# A nanobody against a metal-binding fungal protein, one mutant at a time

The target was a protein from the fungus Didymella rabiei, annotated as metal ion binding; the chain shown may be one domain of it. The binder was a nanobody, numbered here straight along the chain rather than by an antibody scheme.

Target sequence: MDDMDSLSETEIGELRAADNQYVLLLIDVHTHMFSEFLMYRGSQMVGRKDMRGRLHDAVKHHTDKLDPSVSATCRVVVRGYYDIEALAEPMRDRVPRFAATLSAMDPYFDFTYVLGEAAVEQKIVDLYSAVTKDENCKHILLAA

Starting design: EVQLVESGGGLVQAGGSLRLSCVASGISFSIIEMAWYRQPPGNERDWVATIILRQTTYADSVKGRFTVSRDNAKNTLYLQMNSLEPEDTATYYCWDNANKIWGQGTLVTVSS

Structures and outcomes alike were computed, not measured: each change in binding reflects how a structure prediction model scored that variant's interface.

In the starting model, the nanobody sat on a surface built from the target's helices and strands. From CDR1, the binder's F29 filled a greasy area formed by the target's L25, A58, V59, L141 and L142, with H62 alongside. S30 paired backbone to backbone with the target's L142, and E33 hydrogen-bonded to its Y128. From CDR2, L53 packed among E121, I124, V125 and L142, while R54 made a salt bridge with E121. From CDR3, N97 hydrogen-bonded to Y128 and N99 to H139.

## Mutant 1: F29L and N99D

This mutant carried two substitutions. F29, in CDR1, packed on the target's L25, A58, V59, H62, L141 and L142. N99, in CDR3, packed on L66 and hydrogen-bonded to H139.

Together the changes were predicted to weaken binding, so the starting design remained the best design so far. The model gave no reliable placement for either new side chain. Leucine is smaller than phenylalanine and lacks its aromatic ring, and aspartate brings a negative charge; either could have hurt, and the pair cannot be separated.

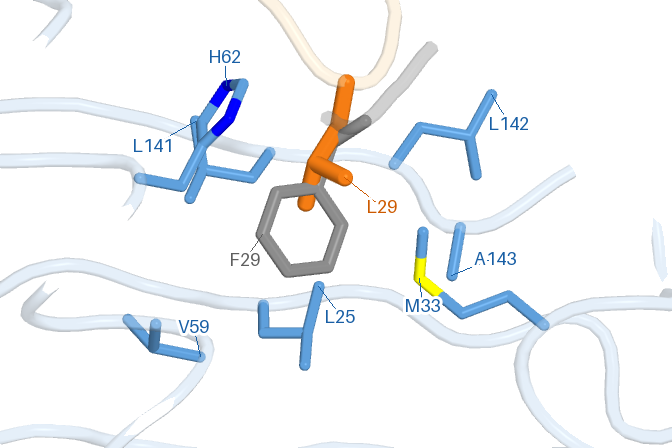
Close-up of F29L, with the old side chain gray, the new one orange, and target residues L25, M33, V59, H62, L141, L142 and A143 blue. Dashes in these pictures mark polar contacts in a single prediction; the text goes by what most predictions agree on, which may be fewer bonds.

## Mutant 2: I32K and N99G

Here I32, a CDR1 residue packed on the target's Y128 and L142, became lysine. N99, with its contacts to L66 and H139, became glycine.

Predicted affinity fell sharply, and the starting design was kept. Again there was no trustworthy pose from which to read new contacts. Lysine's positive charge probably suited this largely greasy spot poorly, but glycine also removed N99's side chain, so the blame stays shared.

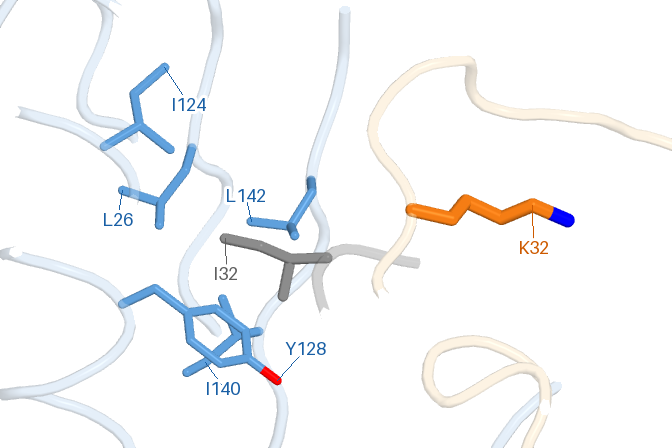
Close-up of I32K, with target residues L26, I124, Y128, I140 and L142.

## Mutant 3: I32V and R54S

I32 returned to the test, this time as valine; it still packed on the target's Y128 and L142 beforehand. The second substitution was in CDR2, where R54 made a salt bridge with E121 and a hydrogen bond to it through the binder's backbone.

This pair was predicted to strengthen binding, and it became the best design so far. V32 packed on Y128 and I140. S54 kept the backbone hydrogen bond to E121 and added one from its side chain. Elsewhere, the binder's G26 gained a backbone hydrogen bond to K65, and A98 packed on I140. Serine's polarity could plausibly replace arginine's charge beside E121, but this mutant alone could not say which substitution helped.

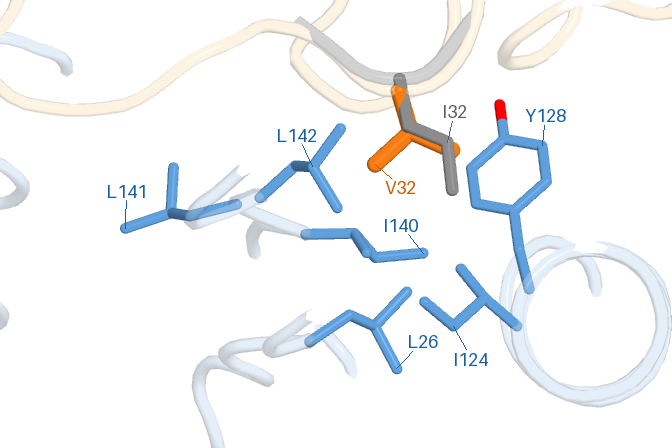
Close-up of I32V, with target residues L26, I124, Y128, I140, L141 and L142.

## Mutant 4: S28T

Working from the V32 and S54 design, this mutant changed S28 in CDR1, whose backbone hydrogen-bonded to the target's H62.

Predicted affinity was essentially unchanged, and the substitution was not carried forward. T28 kept the backbone bond and also packed on H62, as its extra methyl group would allow. Against that, three CDR3 packing contacts disappeared: A98 with I140, N99 with H139 and I101 with L66. The gain and losses may have offset one another.

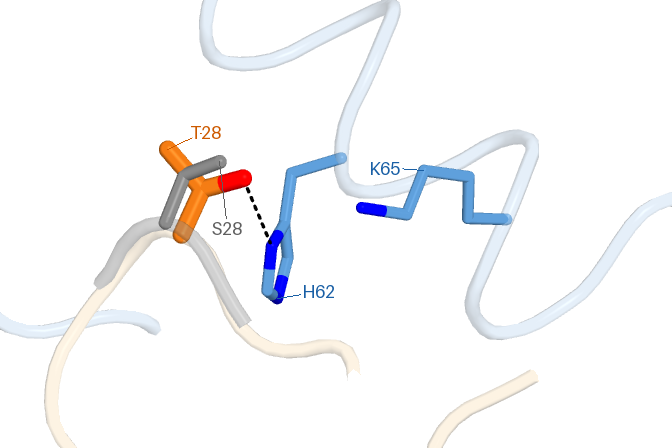
Close-up of S28T, with target residues H62 and K65.

## Mutant 5: A98G

The next substitution was in CDR3. A98 packed lightly on the target's Y128 and I140, and glycine removed its small side chain.

By the score, the mutant was superior, and G98 was carried forward with V32 and S54. The backbone at G98 now hydrogen-bonded to Y128 and paired with the backbone of I140. Two packing contacts were lost elsewhere, F29 with A143 and I52 with Y128. Glycine's small size may have let the loop settle into those backbone bonds.

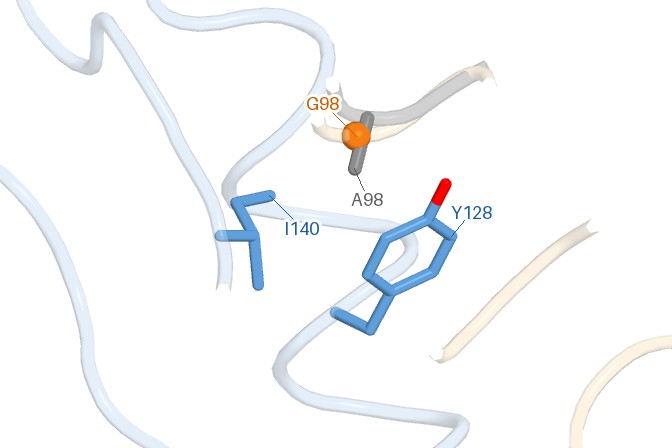
Close-up of A98G, with target residues Y128 and I140.

## Mutant 6: V32I and G98D

This mutant restored isoleucine at 32, where V32 packed on the target's Y128, and put aspartate at 98, where glycine held its two backbone hydrogen bonds to Y128 and I140.

The combination was expected to hurt, and the best design so far stood. I32 actually packed more widely, on Y128, I140 and L142. D98, however, lost both backbone bonds and made only slight contact with Y128. N99 also lost its contacts with L66 and H139. The larger, charged side chain at 98 is the likelier culprit, though the pairing leaves that unproven.

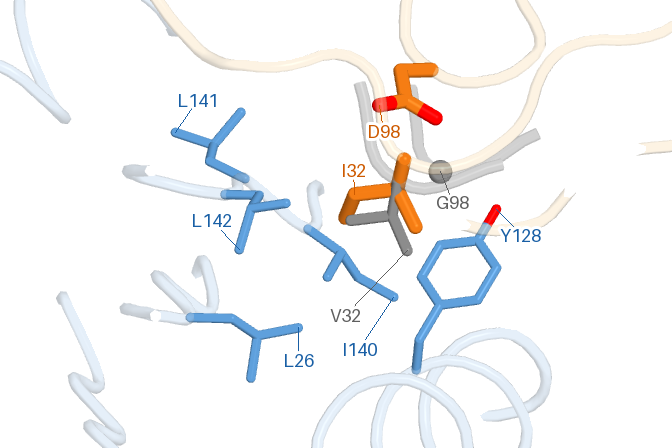
Close-up of V32I and G98D, with target residues L26, Y128, I140, L141 and L142.

## Mutant 7: S30T

S30, in CDR1, packed on the target's L142 and paired with it backbone to backbone. Threonine is a close relative, with one more methyl group.

The substitution was predicted to be tolerated, with no clear change in affinity, and S30 was retained. T30 made the same two kinds of contact with L142, which fits the flat result.

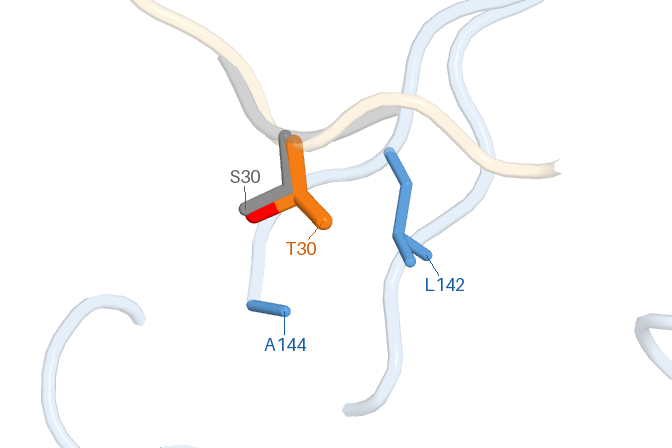
Close-up of S30T, with target residues L142 and A144.

## Mutant 8: S54R

This mutant put arginine back at position 54, now with V32 and G98 in place. S54 hydrogen-bonded to the target's E121 through both its backbone and its side chain.

The score barely moved, and serine stayed. R54 traded those hydrogen bonds for a salt bridge with E121, and opposite charges seemed to serve about as well. That also hints that I32V mattered more than R54S in mutant 3, though the surrounding design had since changed.

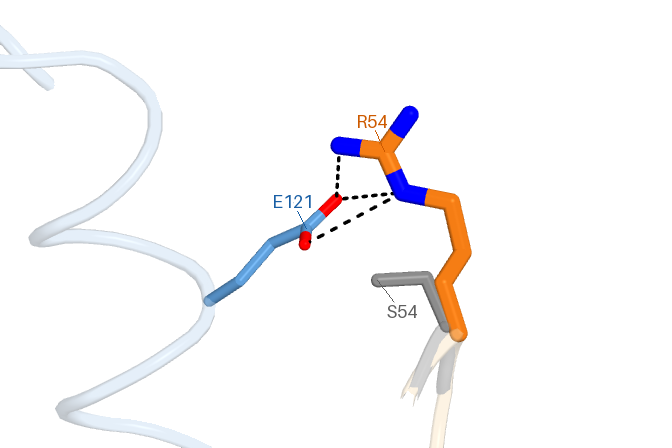
Close-up of S54R, with target residue E121.

## Mutant 9: S30P

Position 30 came up again, with proline replacing the serine that packed on the target's L142 and paired with its backbone.

Predicted affinity dropped by a wide margin, and the mutant was set aside. P30 still packed on L142, and V32 gained a contact there too, but the backbone pairing was gone. Proline's backbone has no N–H and is less able to hydrogen-bond, which probably explains much of the loss.

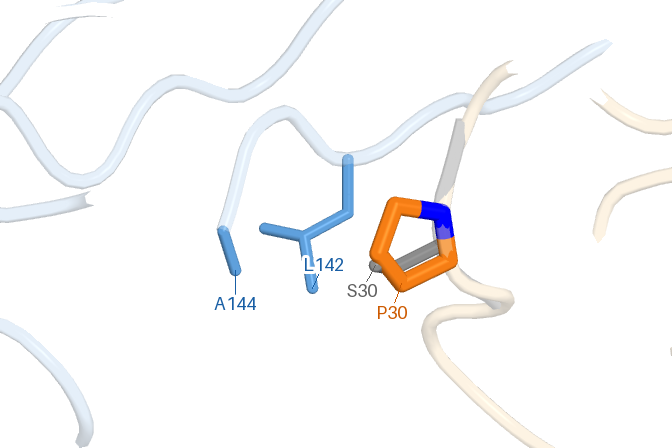
Close-up of S30P, with target residues L142 and A144.

## Mutant 10: E33I

E33, in CDR1, hydrogen-bonded to the target's Y128 and packed against it. Isoleucine replaced its charged side chain with a greasy one.

This was predicted to be highly damaging, and E33 was kept. No dependable pose emerged, so the new contacts are unknown. Isoleucine's side chain cannot hydrogen-bond, so losing the link to Y128 is a reasonable suspect.

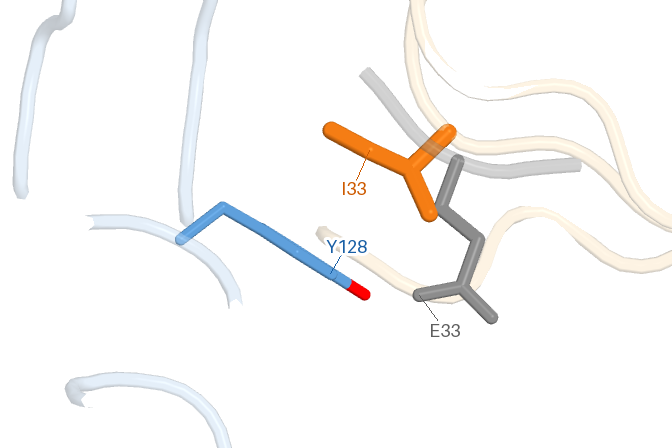
Close-up of E33I, with target residue Y128.

## Mutant 11: S30W

Now the same serine, S30, gave way to tryptophan, a far larger aromatic residue. The starting contacts were again packing and backbone pairing with the target's L142.

The mutant was inferior by the score and was not adopted. W30 preserved the pairing and packed on both L142 and A144, while Q55 lost its packing on V125. More contact at 30 did not mean better predicted binding; the side chain's bulk may have carried a cost that the contacts do not show.

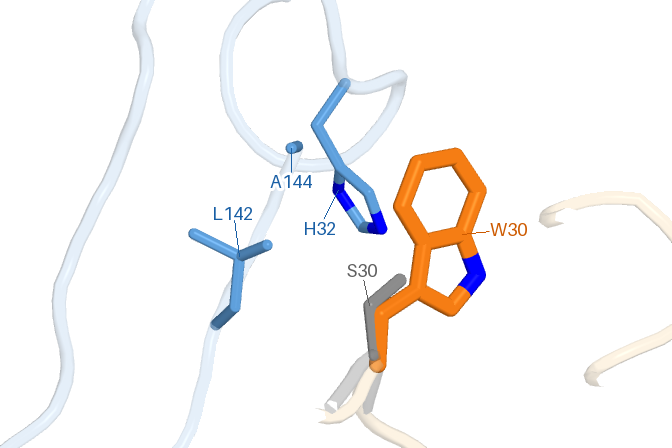
Close-up of S30W, with target residues H32, L142 and A144.

## Mutant 12: S28Y and G98P

S28 made only light contact with the target's H62 and K65 in the current model. G98 held its backbone bonds to Y128 and I140. The mutant placed tyrosine at 28 and proline at 98.

Together they were predicted to weaken binding, and neither was kept. Y28 packed on the target's F37 and had a backbone hydrogen bond to H62. P98 packed on Y128 but lost both backbone bonds, a plausible reason for the decline given proline's limits, although Y28 could have contributed.

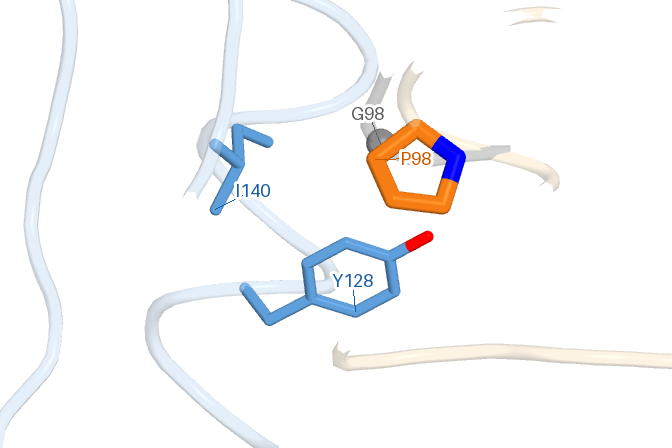
Close-up of G98P, with target residues Y128 and I140.

## Mutant 13: I101L

I101, late in CDR3, packed on the target's L66. Leucine is an isomer of isoleucine, equally greasy but branched differently.

The substitution was predicted to be advantageous, and L101 joined V32, S54 and G98 in the best design so far. Yet L101 made only marginal contact with L66. V2 gained packing on K65, and Q55 lost its packing on V125. These contacts do not explain the improvement.

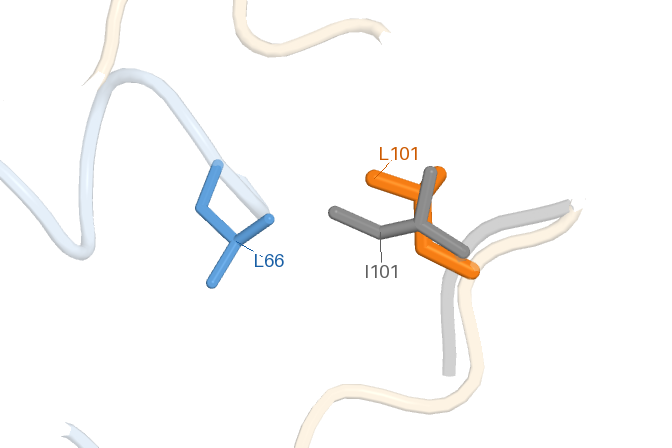
Close-up of I101L, with target residue L66.

## Mutant 14: L53P

L53, in CDR2, packed on the target's E121, I124, V125 and L142. Proline offered a smaller side chain there.

Predicted affinity declined, and L53 remained. P53 touched only E121 and V125. Nearby, I52 lost V125, and S54 lost both hydrogen bonds to E121. Less greasy surface, plus the disturbed neighbors, probably accounts for the result.

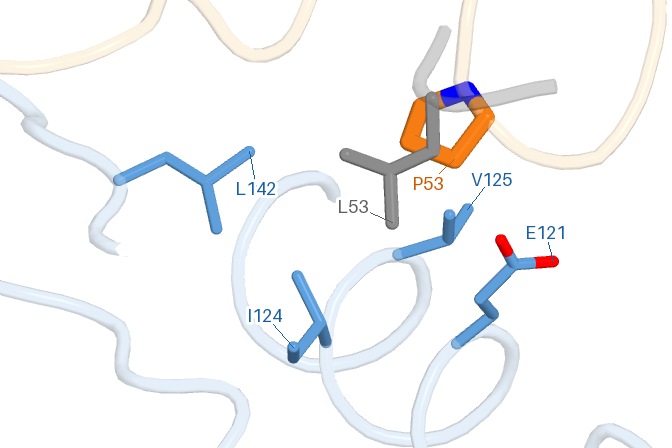
Close-up of L53P, with target residues E121, I124, V125 and L142.

## Mutant 15: N97V

N97, in CDR3, hydrogen-bonded to the target's Y128 and T132. Valine took away its polar side chain.

The change was expected to hurt binding, and N97 stayed. V97 made only glancing contact with Y128, and G98 lost its backbone pairing with I140, though I52 gained packing on Y128. Valine's side chain cannot hydrogen-bond, which fits the loss.

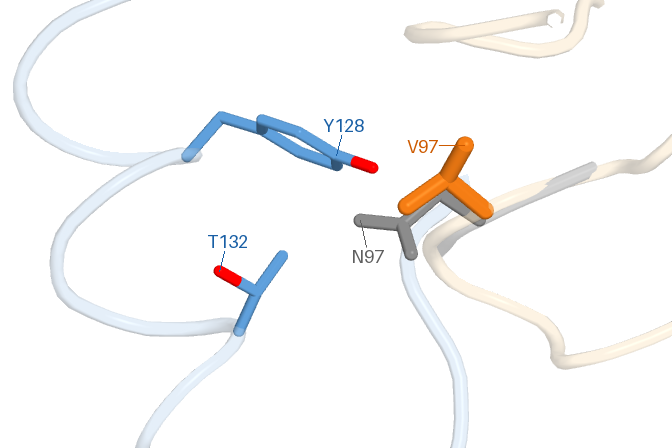
Close-up of N97V, with target residues Y128 and T132.

## The best design, and what this target wants

The overall best was the mutant 13 design, carrying I32V, R54S, A98G and I101L. It was predicted to bind far better than the starting design.

Final design: EVQLVESGGGLVQAGGSLRLSCVASGISFSIVEMAWYRQPPGNERDWVATIILSQTTYADSVKGRFTVSRDNAKNTLYLQMNSLEPEDTATYYCWDNGNKLWGQGTLVTVSS

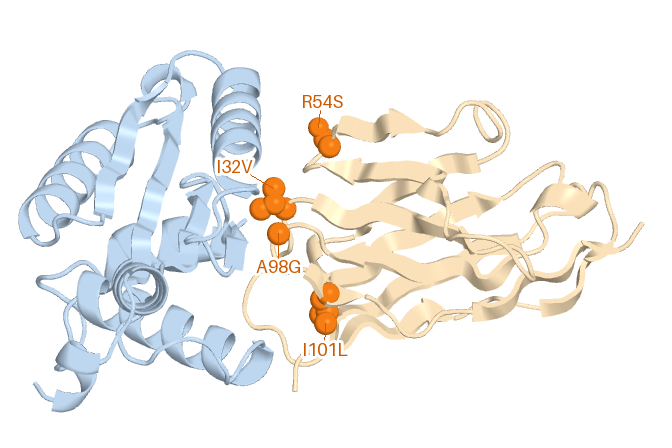
The whole final complex, with the target pale blue, the binder pale orange, and the side chains that differ from the start as orange spheres.

For this target, the predictions favor polar side chains facing Y128: E33 and N97 both lost ground when replaced by greasy residues. They favor a backbone free to hydrogen-bond at 30 and 98. At 30, serine or threonine served, proline fared far worse, and tryptophan's bulk did not pay. At 98, glycine beat alanine, while aspartate and proline appeared only in weaker pairs.

L53 is worth keeping for its broad greasy contact. At 32, a modest greasy residue looks suitable and lysine looks risky, though every change there came with another. Beside E121, position 54 accepted serine or arginine about equally. Position 28 tolerated threonine, while tyrosine remains unresolved. F29 and N99 make rich contacts and seem sensible to keep, but their replacements were never tested alone. Leucine at 101 is favored over isoleucine, for reasons the contacts leave open.